Scientist: The target is bacterial Coenzyme PQQ synthesis D: MQLQHLVIDENGMAFDPTVGTSYQLGGSAQEIIDLLKEGKTKNEIVETLAQRHGADRSEIYIDVSDFLAKLRIYGLIR

The starting antibody Fv, numbered sequentially along each chain, is: VH: QVQLVQSGAEVKKPGSSVKVSCKASGYTFTKNNIEWVRQAPGQGLEWMGIIFLYVGNTDYNQRFKGRVTITADESTSTAYMELSSLRSEDTAVYYCARGNVYLPGALDLWGQGTLVTVSS VL: DIVMTQTPLSLSVTPGQPASISCRSSQSLRSSFPLSEFHWYLQKPGQSPQLLIYEISNRASGVPDRFSGSGSGTDFTLKISRVEAEDVGVYYCMQILPYQDTFGQGTKLEIK

This is the structural model for those sequences.
């Protein structure tokens, strides 16, 4: 349940040492995790990433939603 | 049909335990979560706990002081909530609900509820 | 502990008139739990609760557009622009916390 314990490599592979499991989170995983640790909301993450990458907000919203869903499936966030 | 179907009503004596089942159908069981919520007669909703079905982890409301155990059987798509050391104030309707992972912890599907009556 | 306080606890509304329900969290967890989210549920008489509004302001599937949600920080509001007979029931707010969810005590809506 602890996002702070997650170890993420450069390829988006995450390891949770508290349960001993690994997950593939995707290429933007570190970027989204860093923003979460900064206290950003989902909407703020979407806005930030859309601006940083010059990308369509609705497309970023889908990608962030999918990523957060993976984190919830793995029990890393609520 | 996407649904959660719970086991039937139970009458229990103080000090015993109850185990309520919650069978899911119509969706991928392990790619969502199951949460348990109870409602005492005439009262509001009280959150009891969650099981993260993919990894098997649980979190519980501290108010229950370890009396609650939530488990699941993937092969039957069934979650269970066991409440031990029952007291009269545990008389309530017990609900299971799906924690949809795309709707940030929202409980978008609810079982029909199971009345547990604890009386001496 | 985080407490969700709903006001009013009960209201009686003439059909066609607006209604407003407030929910306040005793503290904000935004900096320590950035995905702490806020949802509304409706429990109609004799029924299980049903999801009404998720993520503060998004209507669940099948929820009429006369329902709207708003808020931030510790203060959240559910509004019904024109109350209908089918809106009778108890409304609950819920906040997602790091290790638990917390419901408000409920607001009973009646038709007068």
């Amino acid at each position: 349940m602890q996002l702070q314990h997650l170890v993420i490599d450069e390829n988006g592979m995450a390891f949770d040492p508290t349960v001993g499991t690994s997950y593939q989170l995707g290429g933007s995983a570190q970027e989204i995790i860093d923003l979460l640790k900064e206290g950003k909301t989902k909407n703020e993450i979407v806005e930030t990433l859309a601006q940083r990458h010059g990308a369509d907000r609705s497309e970023i919203y889908i990608d962030v939603s999918d990523f957060l869903a993976k984190l919830r499936i793995y029990g890393l966030i609520r | 049909q996407v649904q959660l179907v719970q086991s039937g009503a139970e009458v229990k004596k103080p000090g015993s335990s109850v185990k309520v089942s919650c069978k899911a159908s119509g969706y991928t069981f392990t790619k969502n979560n199951i949460e348990w919520v109870r409602q005492a007669p005439g009262q509001g909703l009280e959150w009891m706990g969650i099981i993260f079905l993919y990894v098997g982890n649980t979190d519980y409301n501290q108010r229950f002081k370890g009396r609650v155990t939530i488990t699941a059987d993937e092969s039957t798509s069934t979650a269970y909530m066991e409440l031990s050391s029952l007291r009269s104030e545990d008389t309530a309707v017990y609900y299971c609900a799906r924690g949809n992972v795309y709707l940030p912890g929202a409980l978008d599907l609810w079982g029909q509820g199971t009345l547990v009556t604890v009386s001496s | 502990d985080i407490v969700m306080t709903q006001t009013p606890l009960s209201l009686s509304v003439t059909p066609g008139q607006p209604a407003s329900i407030s929910c306040r969290s005793s503290q904000s967890l935004r900096s320590s739990f950035p995905l702490s989210e806020f949802h509304w549920y409706l429990q109609k008489p004799g029924q299980s609760p049903q999801l009404l509004i998720y993520e503060i302001s998004n209507r669940a599937s099948g929820v009429p557009d006369r329902f709207s949600g708003s808020g931030s920080g510790t203060d959240f509001t559910l509004k019904i622009s024109r109350v209908e007979a089918e809106d009778v029931g108890v409304y609950y707010c819920m906040q997602i916390l790091p290790y638990q969810d917390t419901f408000g005590q409920g607001t009973k809506l009646e038709i007068k």

Colleague: All the structures and binding outcomes here are computed predictions, and none comes from an assay.

Scientist: What does heavy-chain Glu35Leu do?

Colleague: The glutamate forms a salt bridge with target Arg78, and replacing it is predicted to be harmful. Leucine only grazes the arginine, and light-chain Leu97 loses its backbone hydrogen bond to the same residue. The likely cost is removing a negative partner from beside a positive charge. The starting design remains the running best.

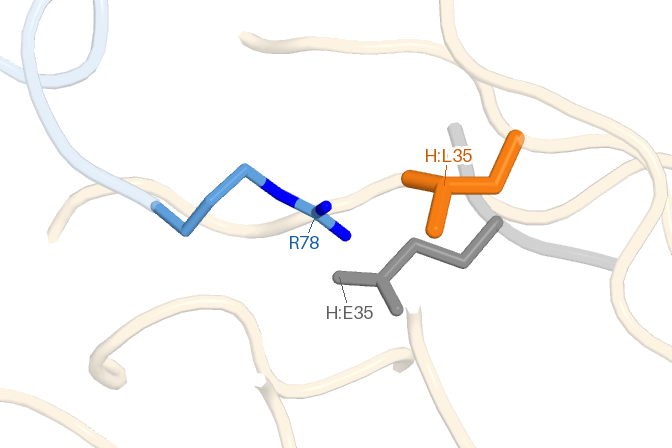
Heavy-chain Glu35Leu beside target Arg78, with the old side chain gray, the new one orange and the target blue. In every panel, a dashed line is a polar contact in that particular model; a bond that most other predictions lack is treated as absent in the text.

Scientist: How about heavy-chain Asn33Lys + heavy-chain Val101Arg + light-chain Ile96Trp?

Colleague: Asn33 brushes target Arg72, and Ile96 rests against target Arg78. Val101 lies on target Ala69, Arg72 and Ile73, with its backbone hydrogen-bonded to Arg72. The combination is predicted to be very harmful, and no reliable pose emerges. Positive charges near Arg72 or bulk near Arg78 could be responsible, but their effects can't be separated.

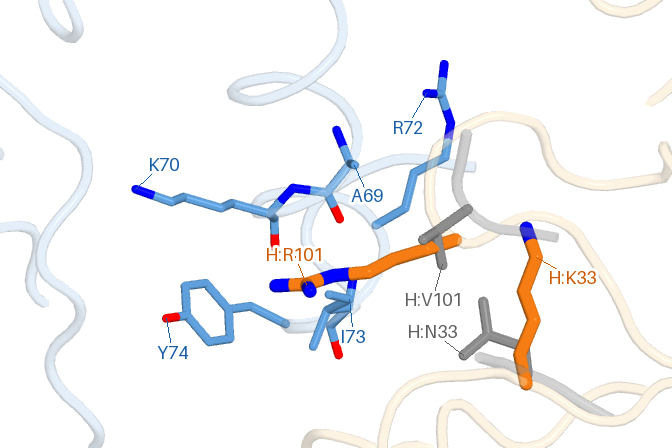
Heavy-chain Val101Arg + Asn33Lys laid onto the earlier pose, near target Ala69, Arg72 and Ile73.

Scientist: And heavy-chain Val101Asn + light-chain Arg30Tyr + light-chain Pro98Tyr?

Colleague: Besides that valine on the target's helix, this replaces Arg30, which pairs with target Glu44, and Pro98, which just reaches target Arg78. This candidate is predicted to be harmful. Its placement is uncertain, so losing a salt bridge and a nonpolar contact is only a possible explanation.

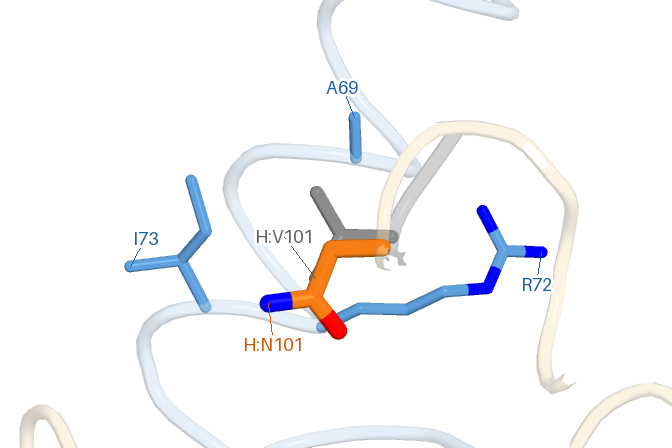
Heavy-chain Val101Asn with target Ala69, Arg72 and Ile73.

Scientist: What happens with heavy-chain Phe52Trp + heavy-chain Val101Phe + light-chain Pro98Gln?

Colleague: Phe52 sits against target Gly75 and Arg78, Val101 against the helix, and Pro98 at the edge of Arg78. Together the mutations are predicted to be very harmful. There is no dependable pose to inspect, though enlarging two side chains already in contact may crowd the interface.

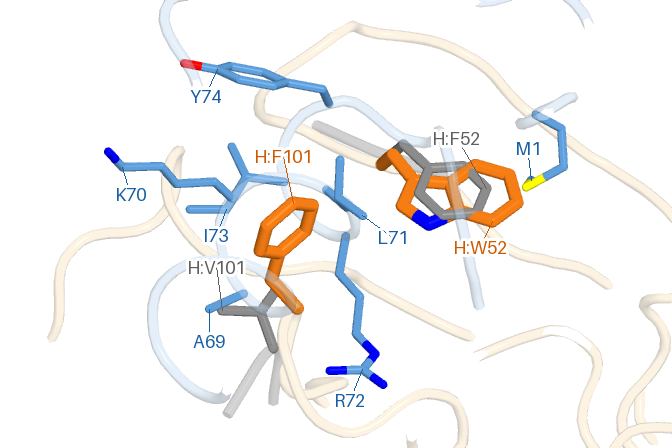
Heavy-chain Val101Phe + Phe52Trp overlaid on the earlier pose, with target Met1 and Ala69 through Tyr74.

Scientist: What about heavy-chain Tyr54Glu?

Colleague: This CDR-H2 tyrosine leans on target Ile73 and Tyr74. The mutation is predicted to be helpful, and it enters the running best. Glutamate touches the same residues, so the ring appears dispensable. A negative charge might suit this arginine-bearing face of the target, but no new salt bridge appears, and the contacts don't explain the gain.

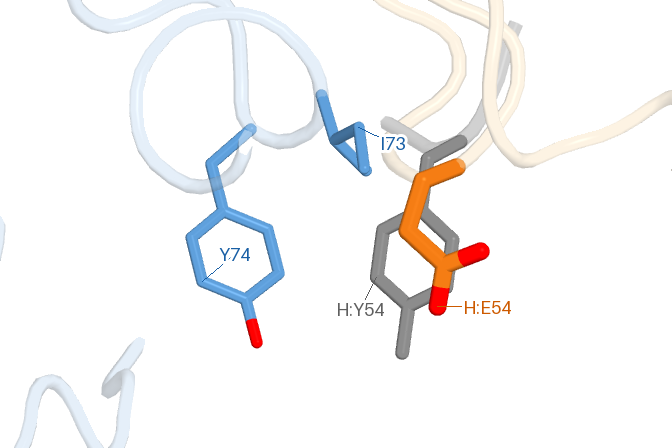
Heavy-chain Tyr54Glu with target Ile73 and Tyr74.

Scientist: With Glu54 in place, what does heavy-chain Gly99Ala do?

Colleague: The glycine, in CDR-H3, has no lasting contact with the target. Alanine is predicted to be helpful and is carried forward too. It makes no steady contact either, but heavy-chain Asn33 now hydrogen-bonds to the backbone of target Arg72, heavy-chain Ile50 meets target Arg78, and light-chain Phe33 meets target Gln4. Heavy-chain Lys31 eases away from target Ile73. Alanine allows fewer backbone conformations than glycine, so it may act indirectly by settling the loop.

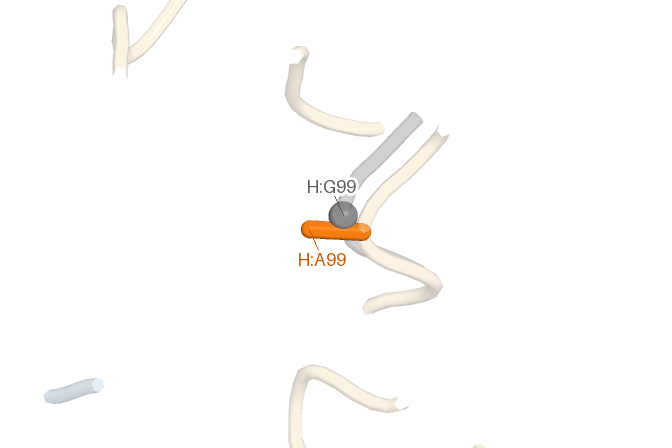
Heavy-chain Gly99Ala, with no target residue close enough to be drawn.

Scientist: How does light-chain Glu55Trp fare?

Colleague: That CDR-L2 glutamate makes a salt bridge with target Lys42. Tryptophan there is predicted to be very harmful. It lies against the lysine without balancing its charge, and the pose shifts. Heavy-chain Tyr102 loses target Ser65, heavy-chain Pro104 loses target Arg72, and light-chain Phe33 loses target Leu3. Trading a charge pair for a bulky ring seems to disturb both chains' fit.

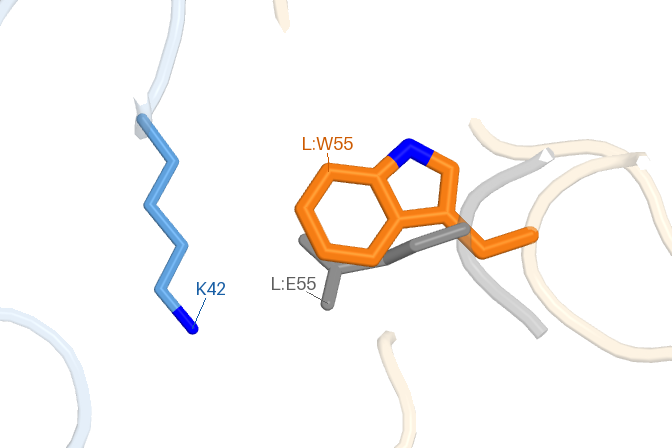
Light-chain Glu55Trp beside target Lys42.

Scientist: And light-chain Leu35Ser?

Colleague: In the running best, this CDR-L1 leucine touches target Lys40 and Thr41. The swap is predicted to be harmless, with no real gain, so it isn't kept. Serine only skims target Gly39, which suggests that the leucine's contact with this loop contributes little.

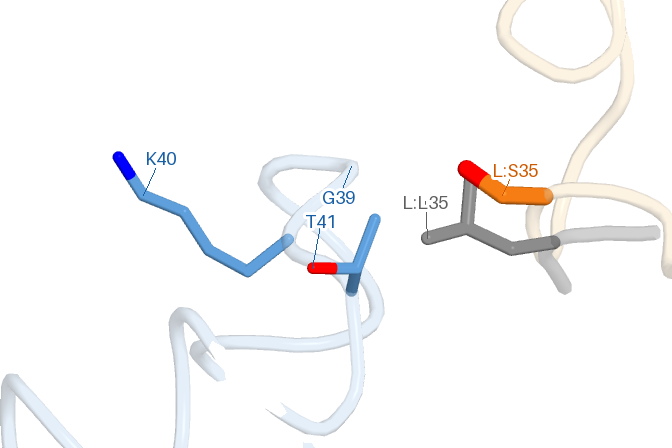
Light-chain Leu35Ser with target Gly39, Lys40 and Thr41.

Scientist: What comes of light-chain Glu55Arg + Ile96Phe + Asp101Asn?

Colleague: Glu55 pairs with target Lys42, Ile96 flanks target Arg78, and Asp101 forms a salt bridge with that arginine. This set is predicted to be very harmful, and the complex has no trustworthy pose. Reversing one negative charge and neutralizing another plausibly spoils the match to the target's basic residues, although the larger phenylalanine could also contribute.

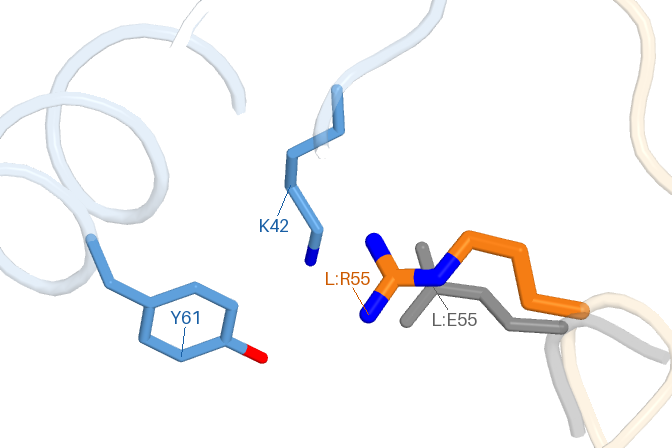
Light-chain Glu55Arg laid onto the earlier pose, with target Lys42 and Tyr61.

Scientist: What does heavy-chain Asn57Arg change?

Colleague: Asn57, in CDR-H2, has no consistent target partner. Arginine is predicted to be harmless but no improvement, leaving the running best unchanged. It does form a salt bridge with target Asp16 and hydrogen bonds to target Thr18 and the Gly75 backbone. Perhaps the cost of ordering a long, charged side chain and stripping away its water cancels those gains.

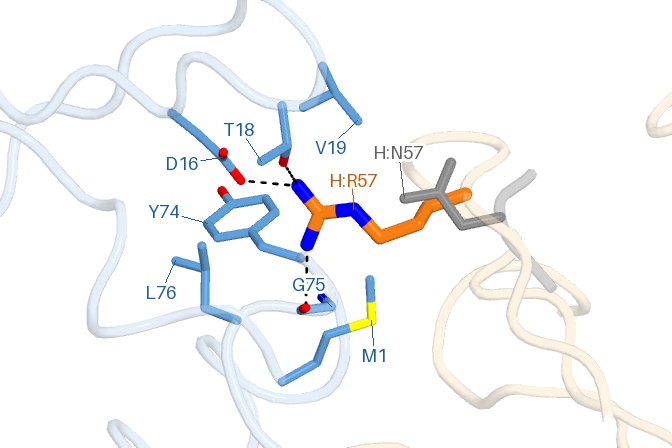
Heavy-chain Asn57Arg among target residues including Asp16, Thr18 and Gly75.

Scientist: And heavy-chain Ile50Trp?

Colleague: The isoleucine lies alongside target Arg78. Enlarging it to tryptophan is predicted to be harmful. The ring still touches Arg78, but heavy-chain Phe52 no longer does, and light-chain Phe33 loses target Leu3 and Gln4, while heavy-chain Lys31 regains target Ile73. Tryptophan can stack well on arginine, but here it probably displaces a useful neighbor.

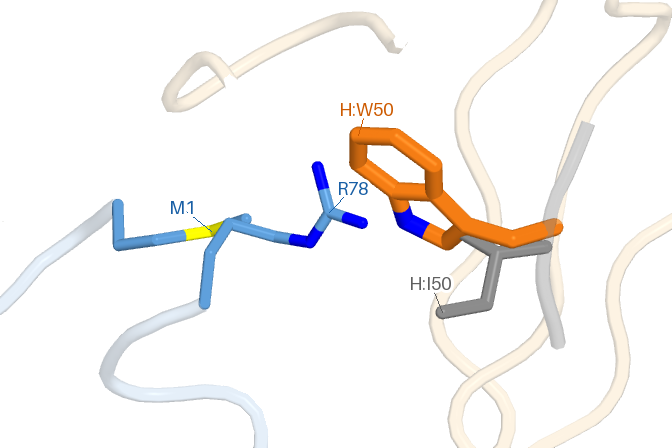
Heavy-chain Ile50Trp with target Met1 and Arg78.

Scientist: How about heavy-chain Val101Ser + light-chain Glu37Ser + light-chain Gln100Met?

Colleague: Val101 sits on the target's helix, Glu37 forms a salt bridge with target Arg72, and Gln100 scarcely reaches target Arg78. The candidate is predicted to be harmless, about level with the running best, and isn't adopted. Ser101 keeps the backbone hydrogen bond to Arg72 and contact with target Ala69 and Ile73. Ser37 loses the salt bridge, and Met100 stays marginal. Heavy-chain Lys31 gains Ile73 as heavy-chain Ile50 loses Arg78. A small residue at heavy-chain 101 seems tolerable and the Glu37 bridge dispensable, though opposing effects could be cancelling.

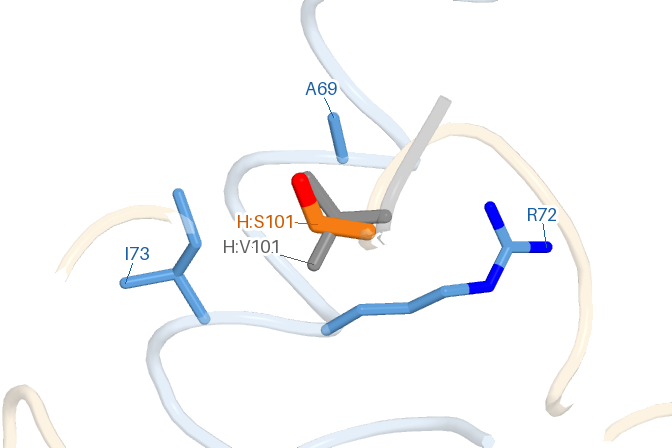
Heavy-chain Val101Ser with target Ala69, Arg72 and Ile73.

Scientist: What about light-chain Leu97Asn?

Colleague: This CDR-L3 leucine makes only glancing contact with target Arg78. Asparagine is predicted to be neutral, so the running best stands. It is just as peripheral, and light-chain Phe33 loses target Gln4. The side chain at 97 probably matters little.

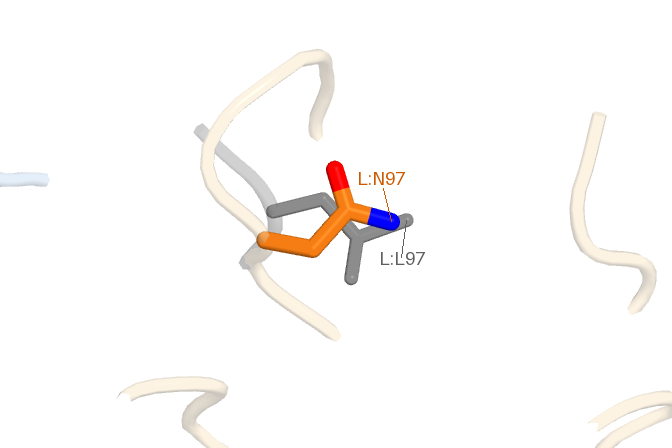
Light-chain Leu97Asn, with no target residue near enough to be drawn.

Scientist: And heavy-chain Lys31Asn + heavy-chain Val101Ile + light-chain Asp101Trp?

Colleague: Lys31 grazes target Ile73, Val101 rests on the same helix, and Asp101 pairs with target Arg78. Changing them together is predicted to be very harmful. No pose can be trusted. Putting a large ring in place of Arg78's acidic partner is the most drastic change chemically, but it isn't isolated here.

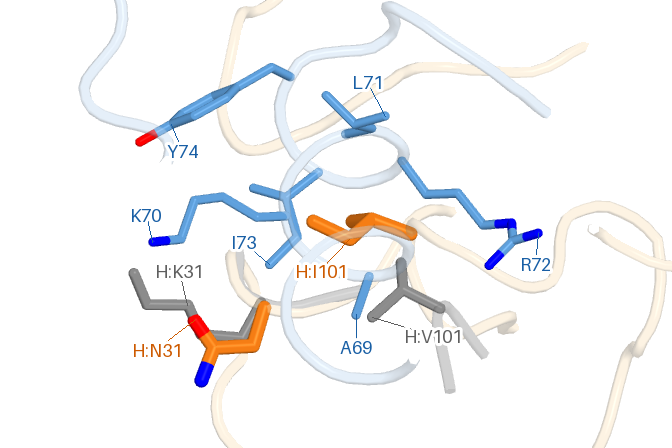
Heavy-chain Val101Ile + Lys31Asn overlaid on the earlier pose, with target Ala69 through Tyr74.

Scientist: What happens with heavy-chain Leu53Pro + heavy-chain Asn57Arg + light-chain Leu97Thr?

Colleague: Neither Leu53 nor Asn57 holds a steady target contact, and Leu97 just brushes target Arg78. The combination is predicted to be helpful, and all three join the running best. Arg57 lies against target Gln2 and Gly75 and hydrogen-bonds to the Gly75 backbone. Pro53 stays off the target, and Thr97 remains peripheral. Heavy-chain Tyr102 loses its hydrogen bond to target Asp66, and light-chain Phe33 loses target Leu3 and Gln4. Since Arg57 alone made no difference, proline may reshape CDR-H2 to place it better, but no single mutation can take the credit.

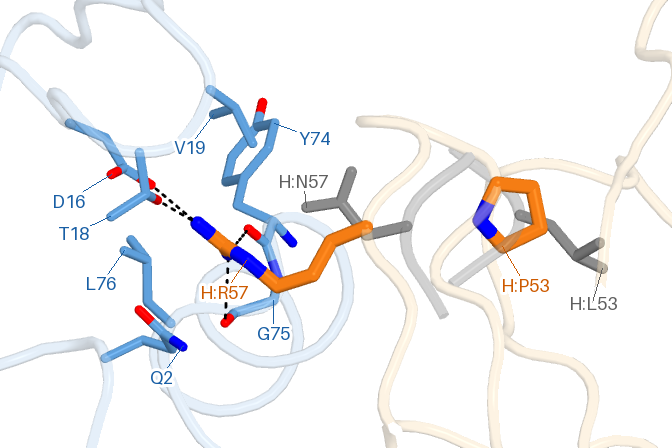
Heavy-chain Asn57Arg + Leu53Pro with target residues including Gln2, Asp16 and Gly75.

Scientist: From there, what does heavy-chain Arg57Tyr do?

Colleague: It removes the arginine that meets target Gln2 and Gly75. This single mutation is predicted to be very harmful, leaving no credible pose. A rigid ring may be unable to reach the Gly75 backbone as arginine does. Asparagine was tolerated here earlier without steady contacts, so a poor fit for tyrosine may matter as much as the lost bond.

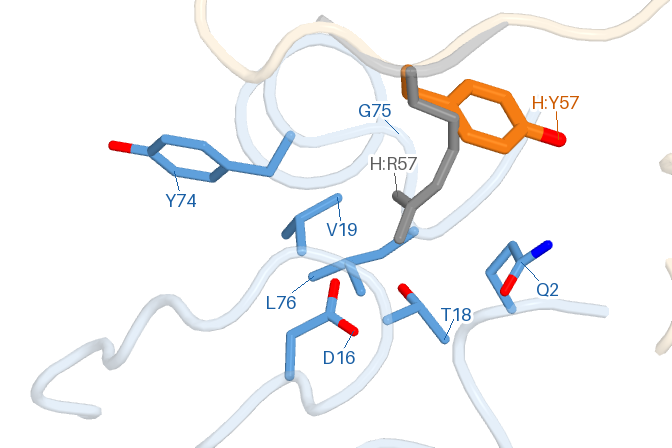
Heavy-chain Arg57Tyr laid onto the earlier pose, near target Gln2, Thr18 and Gly75.

Scientist: And heavy-chain Ile50Tyr + heavy-chain Val101Trp + light-chain Asp101Gln?

Colleague: Ile50 borders target Arg78, Asp101 pairs with its charge, and Val101 lies on the target's helix. These mutations are predicted to be very harmful as a group. The pose is unreliable, so crowding by the rings and loss of the salt bridge remain inferences.

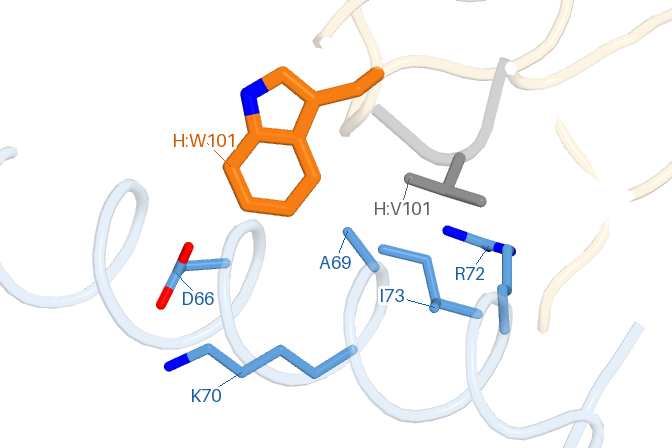
Heavy-chain Val101Trp with target Asp66, Ala69, Lys70, Arg72 and Ile73.

Scientist: Which candidate ranks highest overall?

Colleague: The one with heavy-chain Leu53Pro + Tyr54Glu + Asn57Arg + Gly99Ala and light-chain Leu97Thr. It is predicted to be far better than the start, and its interface is modelled with confidence. Its sequence is: VH: QVQLVQSGAEVKKPGSSVKVSCKASGYTFTKNNIEWVRQAPGQGLEWMGIIFPEVGRTDYNQRFKGRVTITADESTSTAYMELSSLRSEDTAVYYCARANVYLPGALDLWGQGTLVTVSS VL: DIVMTQTPLSLSVTPGQPASISCRSSQSLRSSFPLSEFHWYLQKPGQSPQLLIYEISNRASGVPDRFSGSGSGTDFTLKISRVEAEDVGVYYCMQITPYQDTFGQGTKLEIK

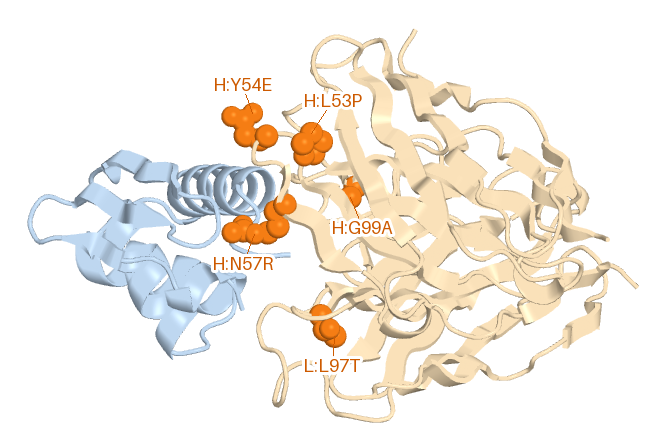
The whole final complex, with the target pale blue, the binder pale orange and side chains that differ from the start as orange spheres.

Scientist: So what does this target want from a binder?

Colleague: The predictions favor an acidic, closely fitted site for target Arg78. Heavy-chain Glu35 and light-chain Asp101 supply the charge, while heavy-chain Ile50, heavy-chain Phe52 and light-chain Ile96 supply nonpolar walls. Single mutations support keeping Glu35 and Ile50, whereas the evidence for the others comes from combinations.

Along the target's helix, they favor a compact residue at heavy-chain 101, touching target Ala69 and Ile73 with its backbone bonded to Arg72. Heavy-chain Asn33 and Tyr102 add contacts there, and heavy-chain Glu54 and Val55 cover target Tyr74. They also favor alanine over glycine at heavy-chain 99, and heavy-chain Arg57 reaching target Gly75 when accompanied by heavy-chain Pro53 and light-chain Thr97. Light-chain 35 and 97 appear tolerant of small polar residues.

They disfavor removing Arg78's acidic partners and putting large rings at heavy-chain 50, heavy-chain 57 or light-chain 55, and probably heavy-chain 101. Extra contacts alone don't ensure better predicted binding, so the favored designs preserve the charge pairing and fit around Arg78 while adjusting the loops nearby.